# Nanobody variants against a bacterial pterin-4-alpha-carbinolamine dehydratase

A leucine on a helix sat in the middle of the binding site, with aromatic side chains from the nanobody's CDR loops gathered around it. It belonged to the target, a putative bacterial pterin-4-alpha-carbinolamine dehydratase. All structures and shifts in binding described here were computed, not measured.

Target sequence: MRKLDQKEVSERLRKLEGWRQDGDTIVKEYKFSNFRGAVDFVDKAANVAEELNHHPTIIIDYNRVIITLTTHSRGGLTDRDFQEASLLNGLLRV

Starting nanobody (VHH): QWQLVESGGGLVQAGGSLRLSCTASGFTVSDYYMGWYRQTAGNEREWVAFILSSRNILYADSVKGRFTISRDNAKNTVYLQMNSLKPEDTAVYYCAAEPKDPDHPDGGEFYWGQGTPVTVSS

A model of the two together, with the target as the first chain:
């Protein structure tokens, strides 16, 4: 698993709905109808993170969730970040 | 060439059961994250169930306790057992796959079957 260059990052982002690059990270904001919905989504996202052994930054702001992915050991983005982002998209609507 | 083929959809009365099948050809289902999604007219596809691993299976809250996803590696097939069906379960059901290997050339996106329609009448 290697750090991706900018061309590679841009290509993966094109396939990945709703995620944006923010420096060495990718970020998505989720909005739910209520706090319970936000927490229930985070609980499912935790199962994905544990399966991949790759843990995002997660911020819960009542009915909003912000998930930030990066690979700290590589100082940037790897295919593991994009794999996880794709699985997280798969837990919602596609 | 490889593909996913769903079957088992149809018309059923509320309270009834159906078993959907998704058979893969050209790849091994255990090497993929496998799931079921559904779509009603005019809406996006929504997830229903997802096998992350044999010990890590997720369900949408609306189907938990009624639907069971399973995998038969010998038949290269994933199933969705749907019990206690309700009219709101009416949708086209899609099988989906994403490679577990992050370096797979097809990684980072889902591959879809053609769908199998399910109608639950009241």

Residues are numbered sequentially along each chain. That leucine was target L87. The binder's CDR2 met target N47, V48 and E51, CDR3 followed the helix from target D79 to G90, and the framework held the target's tail, L92 to V94. Each trial altered the parent, meaning the best design up to that point.

## The CDR loops against the target helices

Trial 1 made Y33F in CDR1, where the tyrosine rested on target L87. Predicted binding by the variant fell far behind the parent's. It could not be placed reliably on the target, so no contacts explained the cost of removing the hydroxyl.

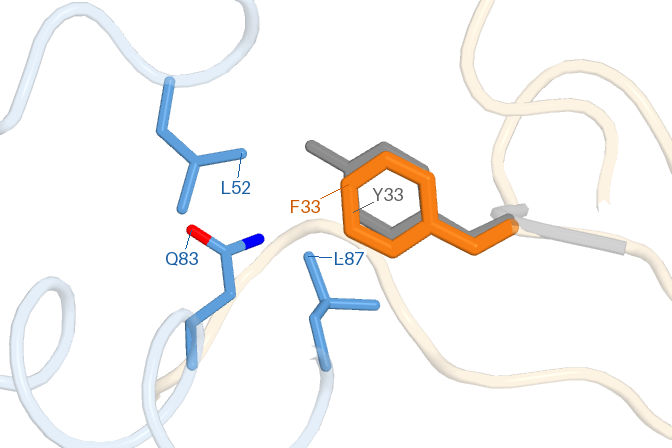
Y33F overlaid on the parent's pose, with the old side chain in gray, the new one in orange, and target L52, Q83 and L87 in blue. Only one of the repeated predictions is pictured each time, with dashes for its possible hydrogen bonds; a bond that most other predictions lack is treated as absent in the text.

Trial 2 made N56S in CDR2, where the asparagine hydrogen-bonded to target E51 and the backbone of target N47. The variant was flagged as probably much looser than the parent. Serine only grazed E51 and was likely too short to bridge those residues as the amide had.

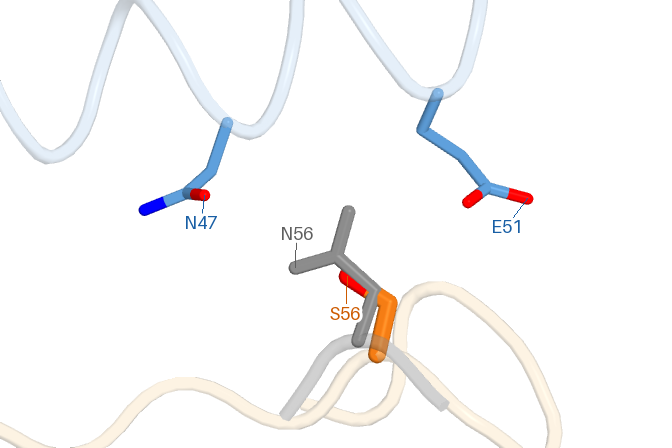
N56S with target N47 and E51.

Trial 3, P102R, replaced a CDR3 proline that lay against target D79, R80 and Q83. The change was predicted to compromise affinity severely. No dependable pose emerged, though a long, positive side chain may have been hard to fit beside R80.

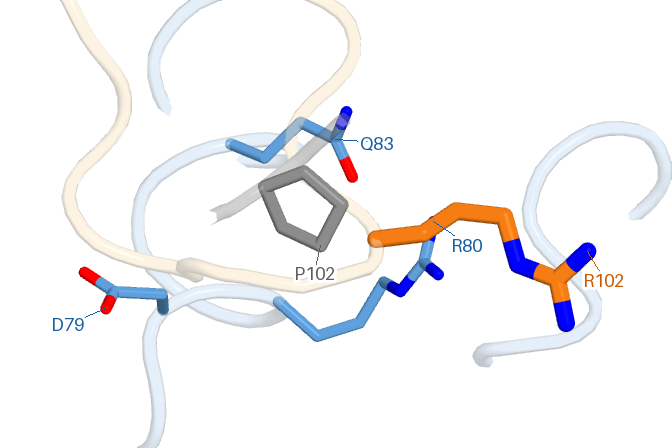
P102R on the parent's pose, with target D79, R80 and Q83.

Trial 4 made F110L in CDR3, whose phenyl ring covered target L87 and G90. Modelled binding trailed the parent's by a wide margin, and the variant's placement was uncertain. Glycine leaves a flat patch on a helix, which a ring plausibly covered better than a branched leucine.

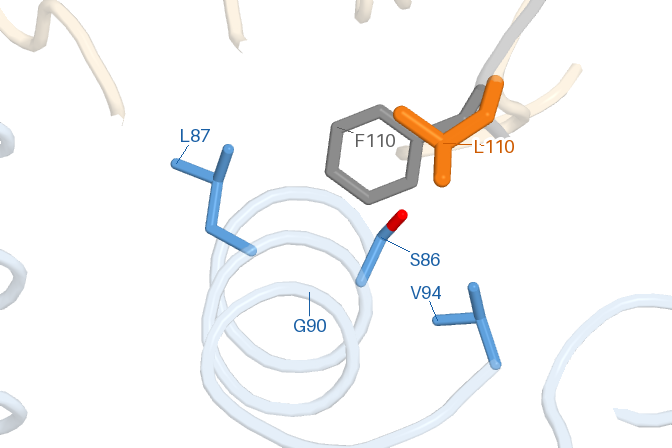
F110L on the parent's pose, with target S86, L87, G90 and V94.

Trial 5, F50D, changed a CDR2 phenylalanine that touched target L87. The prediction pointed to a far looser complex, with no clear pose. Burying a carboxylate against leucine would probably cost its hydration without offering a polar partner in return.

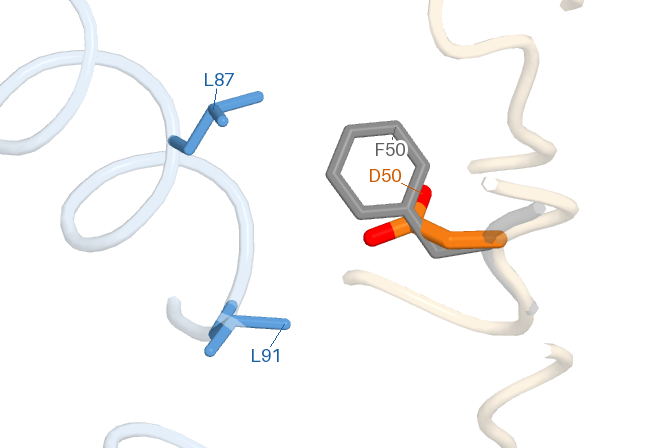
F50D on the parent's pose, with target L87 and L91.

Trial 6, F50Y, added a hydroxyl to the same ring beside target L87. Computed affinity dropped sharply. The new contacts could not be established, but this nonpolar spot may have lacked room or a partner for the hydroxyl.

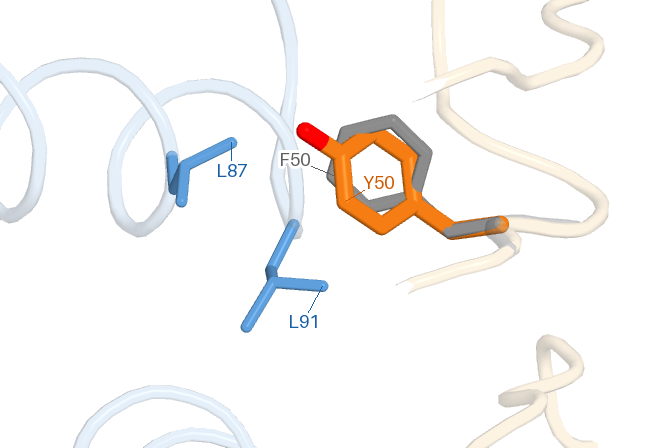
F50Y on the parent's pose, with target L87 and L91.

Trial 7 made K100N in CDR3, where the lysine's backbone hydrogen-bonded to target Q83. Binding was expected to fall far short of the parent's, and no reliable pose was found. Asparagine has the same backbone groups, so that contact did not explain the loss.

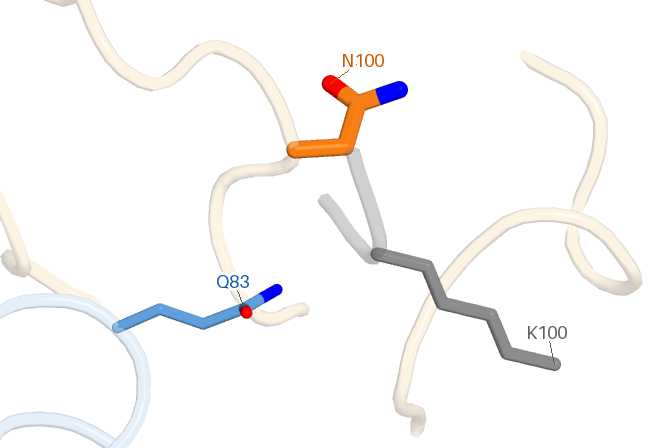
K100N on the parent's pose, with target Q83.

Trial 8, S53K, replaced the CDR2 serine that hydrogen-bonded to target E51. It was flagged as probably far looser than the parent, and its position on the target was unresolved. Although lysine can pair with glutamate, it may have overshot a partner already within serine's reach.

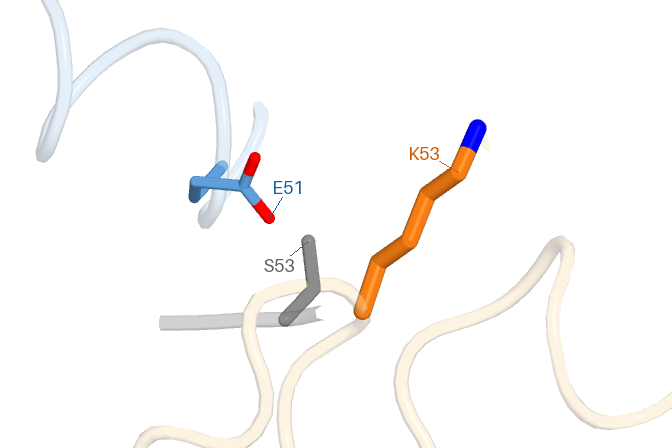
S53K with target E51.

Trial 9, S53M, put methionine in place of that same partner of target E51. The change was predicted to weaken affinity greatly and gave no trustworthy pose. Methionine adds bulk and lacks a hydroxyl donor, suggesting that this position called for a small polar residue.

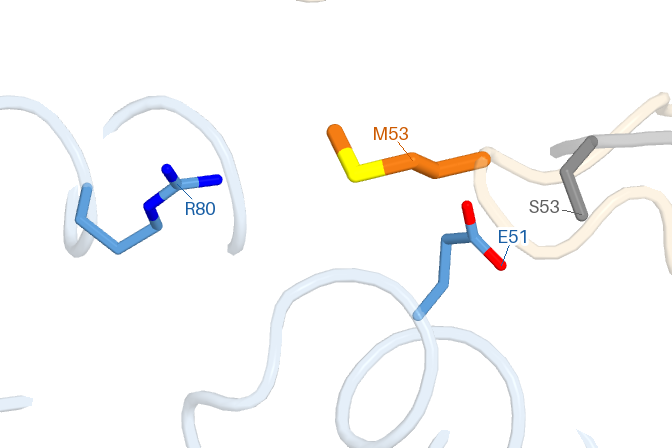
S53M on the parent's pose, with target E51 and R80.

Trial 10, F50Q, exchanged the CDR2 ring on target L87 for a neutral amide. Predicted binding lagged far behind the parent's, with no settled pose. Aspartate, tyrosine and glutamine all added polarity here, so a purely hydrophobic side chain was probably preferred.

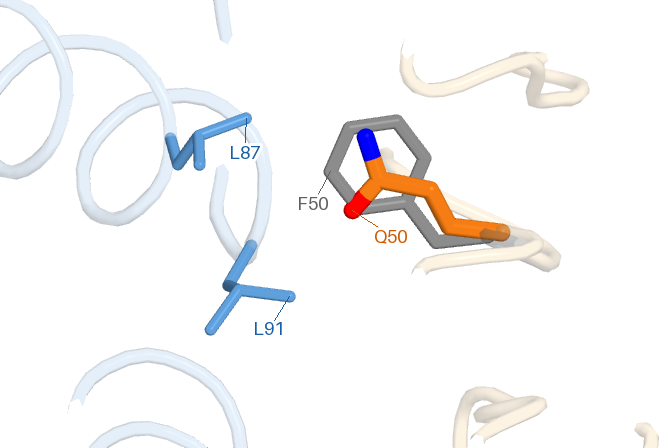
F50Q on the parent's pose, with target L87 and L91.

## The CDR3 rim and the CDR2 contacts

Trial 11 made E109I in CDR3, where the glutamate only brushed target K15 and S86. The variant was flagged as probably tighter and became the parent. Isoleucine touched those residues just as lightly. Elsewhere, binder F50 moved from target L87 onto G90 and L91, and binder L52 lost its packing against target N47. The local contacts did not explain the gain, which may have come from a change in loop shape or seating.

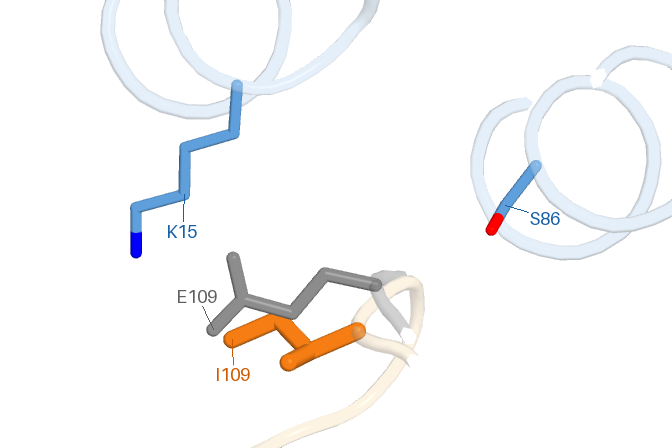
E109I with target K15 and S86.

Trial 12, L58F, enlarged a CDR2 leucine that leaned on target N47. The change was predicted to compromise affinity heavily, and the variant could not be placed with confidence. A rigid ring was perhaps too bulky for the space against that helix.

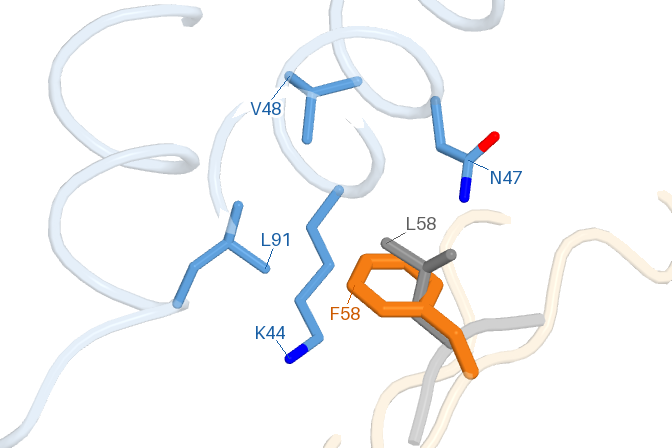
L58F on the parent's pose, with target K44, N47, V48 and L91.

Trial 13 made N56S in the parent carrying E109I, where the asparagine hydrogen-bonded to the backbone of target N47. Modelled binding trailed the parent's. Serine lost that bond and only skimmed target E51. The backbone hydrogen bond between binder W47 and target L92 also disappeared, as did the packing of binder R45 on target V94 and binder E98 on target L87. The asparagine may therefore have helped seat the wider interface.

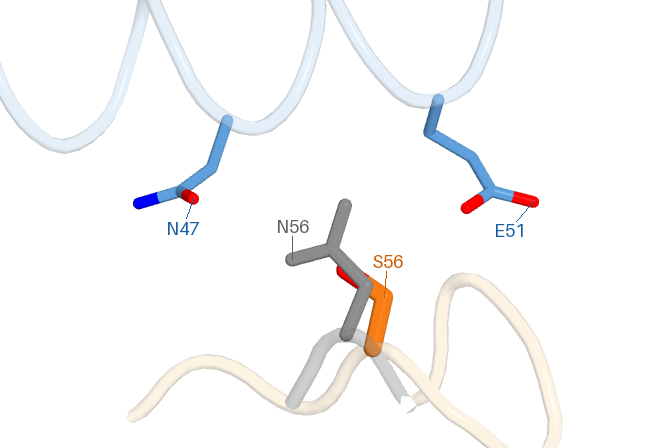
N56S with target N47 and E51.

Trial 14 applied S53K to this parent, whose serine still hydrogen-bonded to target E51. The prediction was for much looser binding, without a reliable pose. As in trial 8, a complementary charge apparently could not replace the fit of a short side chain.

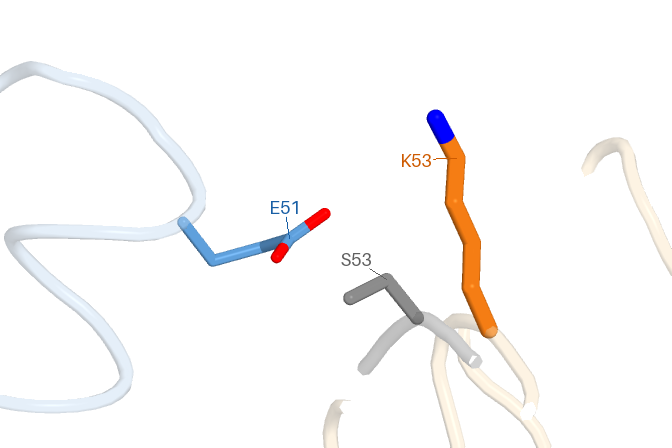
S53K on the parent's pose, with target E51.

## CDR1 and CDR3 around target Q83

Trial 15 made Y33F with E109I present, and here the tyrosine lay against both L52 and L87 of the target. The change was predicted to boost affinity, and Y33F+E109I became the parent. Phenylalanine kept the same partners, and shedding a hydroxyl may have suited the space between the leucines. The same change had fared far worse in trial 1, so its benefit depended on E109I, possibly through altered seating of the binder.

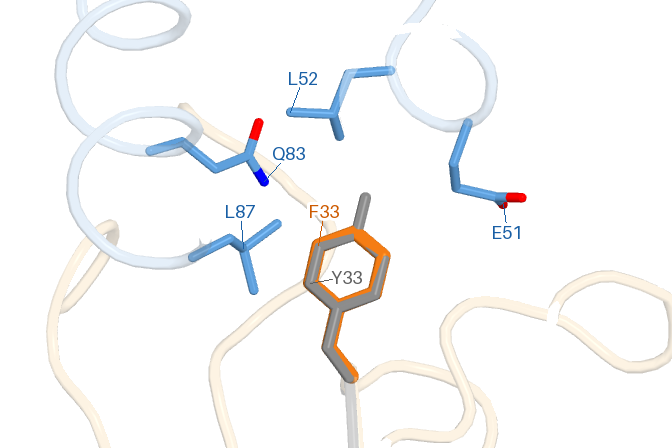
Y33F with target E51, L52, Q83 and L87.

Trial 16, P102T, replaced the CDR3 proline, which now touched target M1, D79 and R80. Predicted binding resembled the parent's, and the change was not kept. Threonine rested on target D79 and Q83, while binder F33 also reached Q83. These gains may have offset the packing lost at M1 and R80.

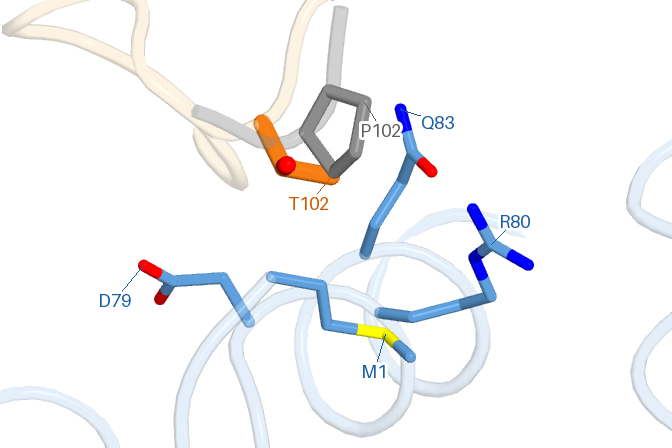
P102T with target M1, D79, R80 and Q83.

Trial 17, G107S, changed a CDR3 glycine that had no lasting contact with the target. The variant was flagged as probably tighter, and the change was carried forward. Serine made only glancing contact with target Q83, hardly enough to explain the gain. Being less flexible than glycine, it may have steadied the loop beside binder G108, whose backbone hydrogen-bonded to target S86.

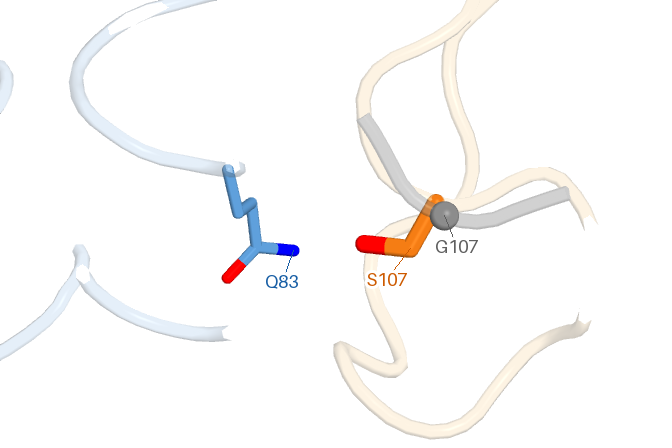
G107S with target Q83.

Trial 18, F33L, removed the CDR1 ring that sat against target L52 and L87. The change was predicted to cut affinity steeply. Leucine held on to L87 but no longer reached target L52, suggesting that the span of a ring was needed. A like-charge approach between binder E44 and target E17 also vanished, evidently without making up the loss.

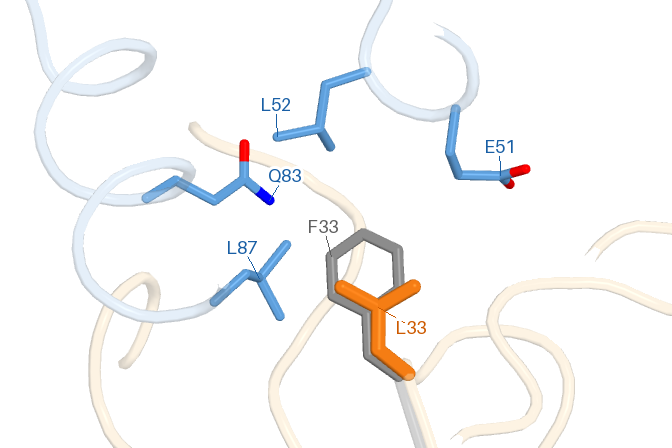
F33L with target E51, L52, Q83 and L87.

Trial 19 made P102T with G107S present, the proline again lying on target M1, D79 and R80. Computed binding was about level with that of the parent, which was retained. Threonine contacted target D79, R80 and Q83. Binder F33 gained packing on Q83, while binder F110 lost it on target G90. The position seemed to accept a compact substitute, unlike the arginine tried in the starting design.

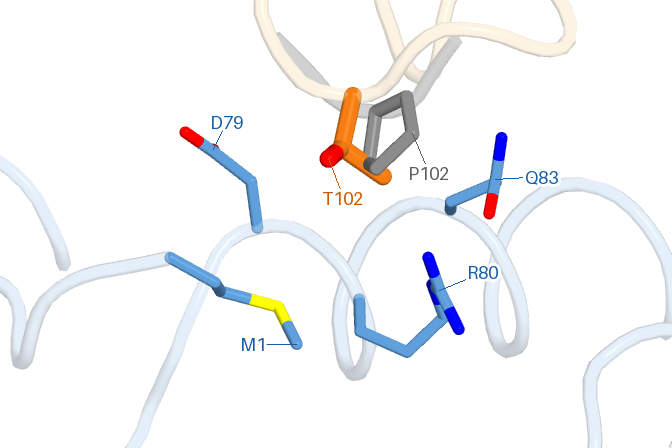
P102T with target M1, D79, R80 and Q83.

## The whole interface

The best design overall was Y33F+G107S+E109I, which was predicted to bind far better than the start and had a confidently modelled interface.

Its sequence: QWQLVESGGGLVQAGGSLRLSCTASGFTVSDYFMGWYRQTAGNEREWVAFILSSRNILYADSVKGRFTISRDNAKNTVYLQMNSLKPEDTAVYYCAAEPKDPDHPDSGIFYWGQGTPVTVSS

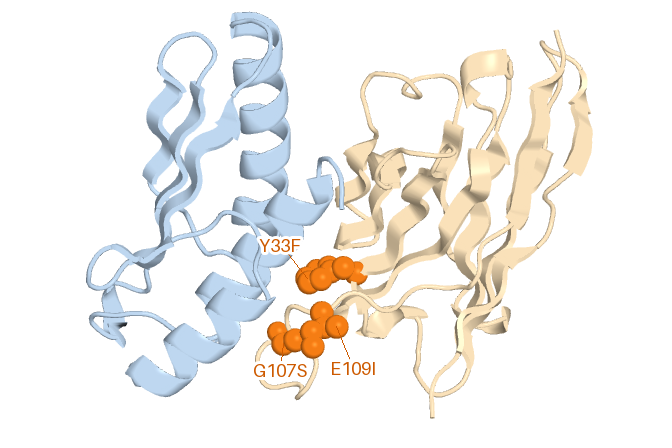
The final complex, with the target in pale blue, the binder in pale orange and the side chains of Y33F+G107S+E109I as orange spheres.

The predictions favored a binder that covered the target's hydrophobic patch with phenylalanines: F33 on target L52 and L87, F50 on target G90 and L91, and F110 on target G90. The preference for phenylalanine over tyrosine at binder position 33 appeared only with I109 present. Beside this patch, they favored short polar side chains, with binder S53 bonding to target E51 and binder N56 bridging target N47 and E51, along with leucine at binder position 58.

In CDR3, the predictions favored keeping K100, a compact proline or threonine at 102, serine at 107 and isoleucine at 109, the last two probably acting indirectly. Binder Y37, R45, W47 and W112 held the target from G90 to V94 through packing and hydrogen bonds to its backbone, although no trial tested them. The predicted liabilities to avoid in the binder were added polarity at 50, leucine at 33 or 110, long side chains at 53, serine at 56, phenylalanine at 58, asparagine at 100 and arginine at 102.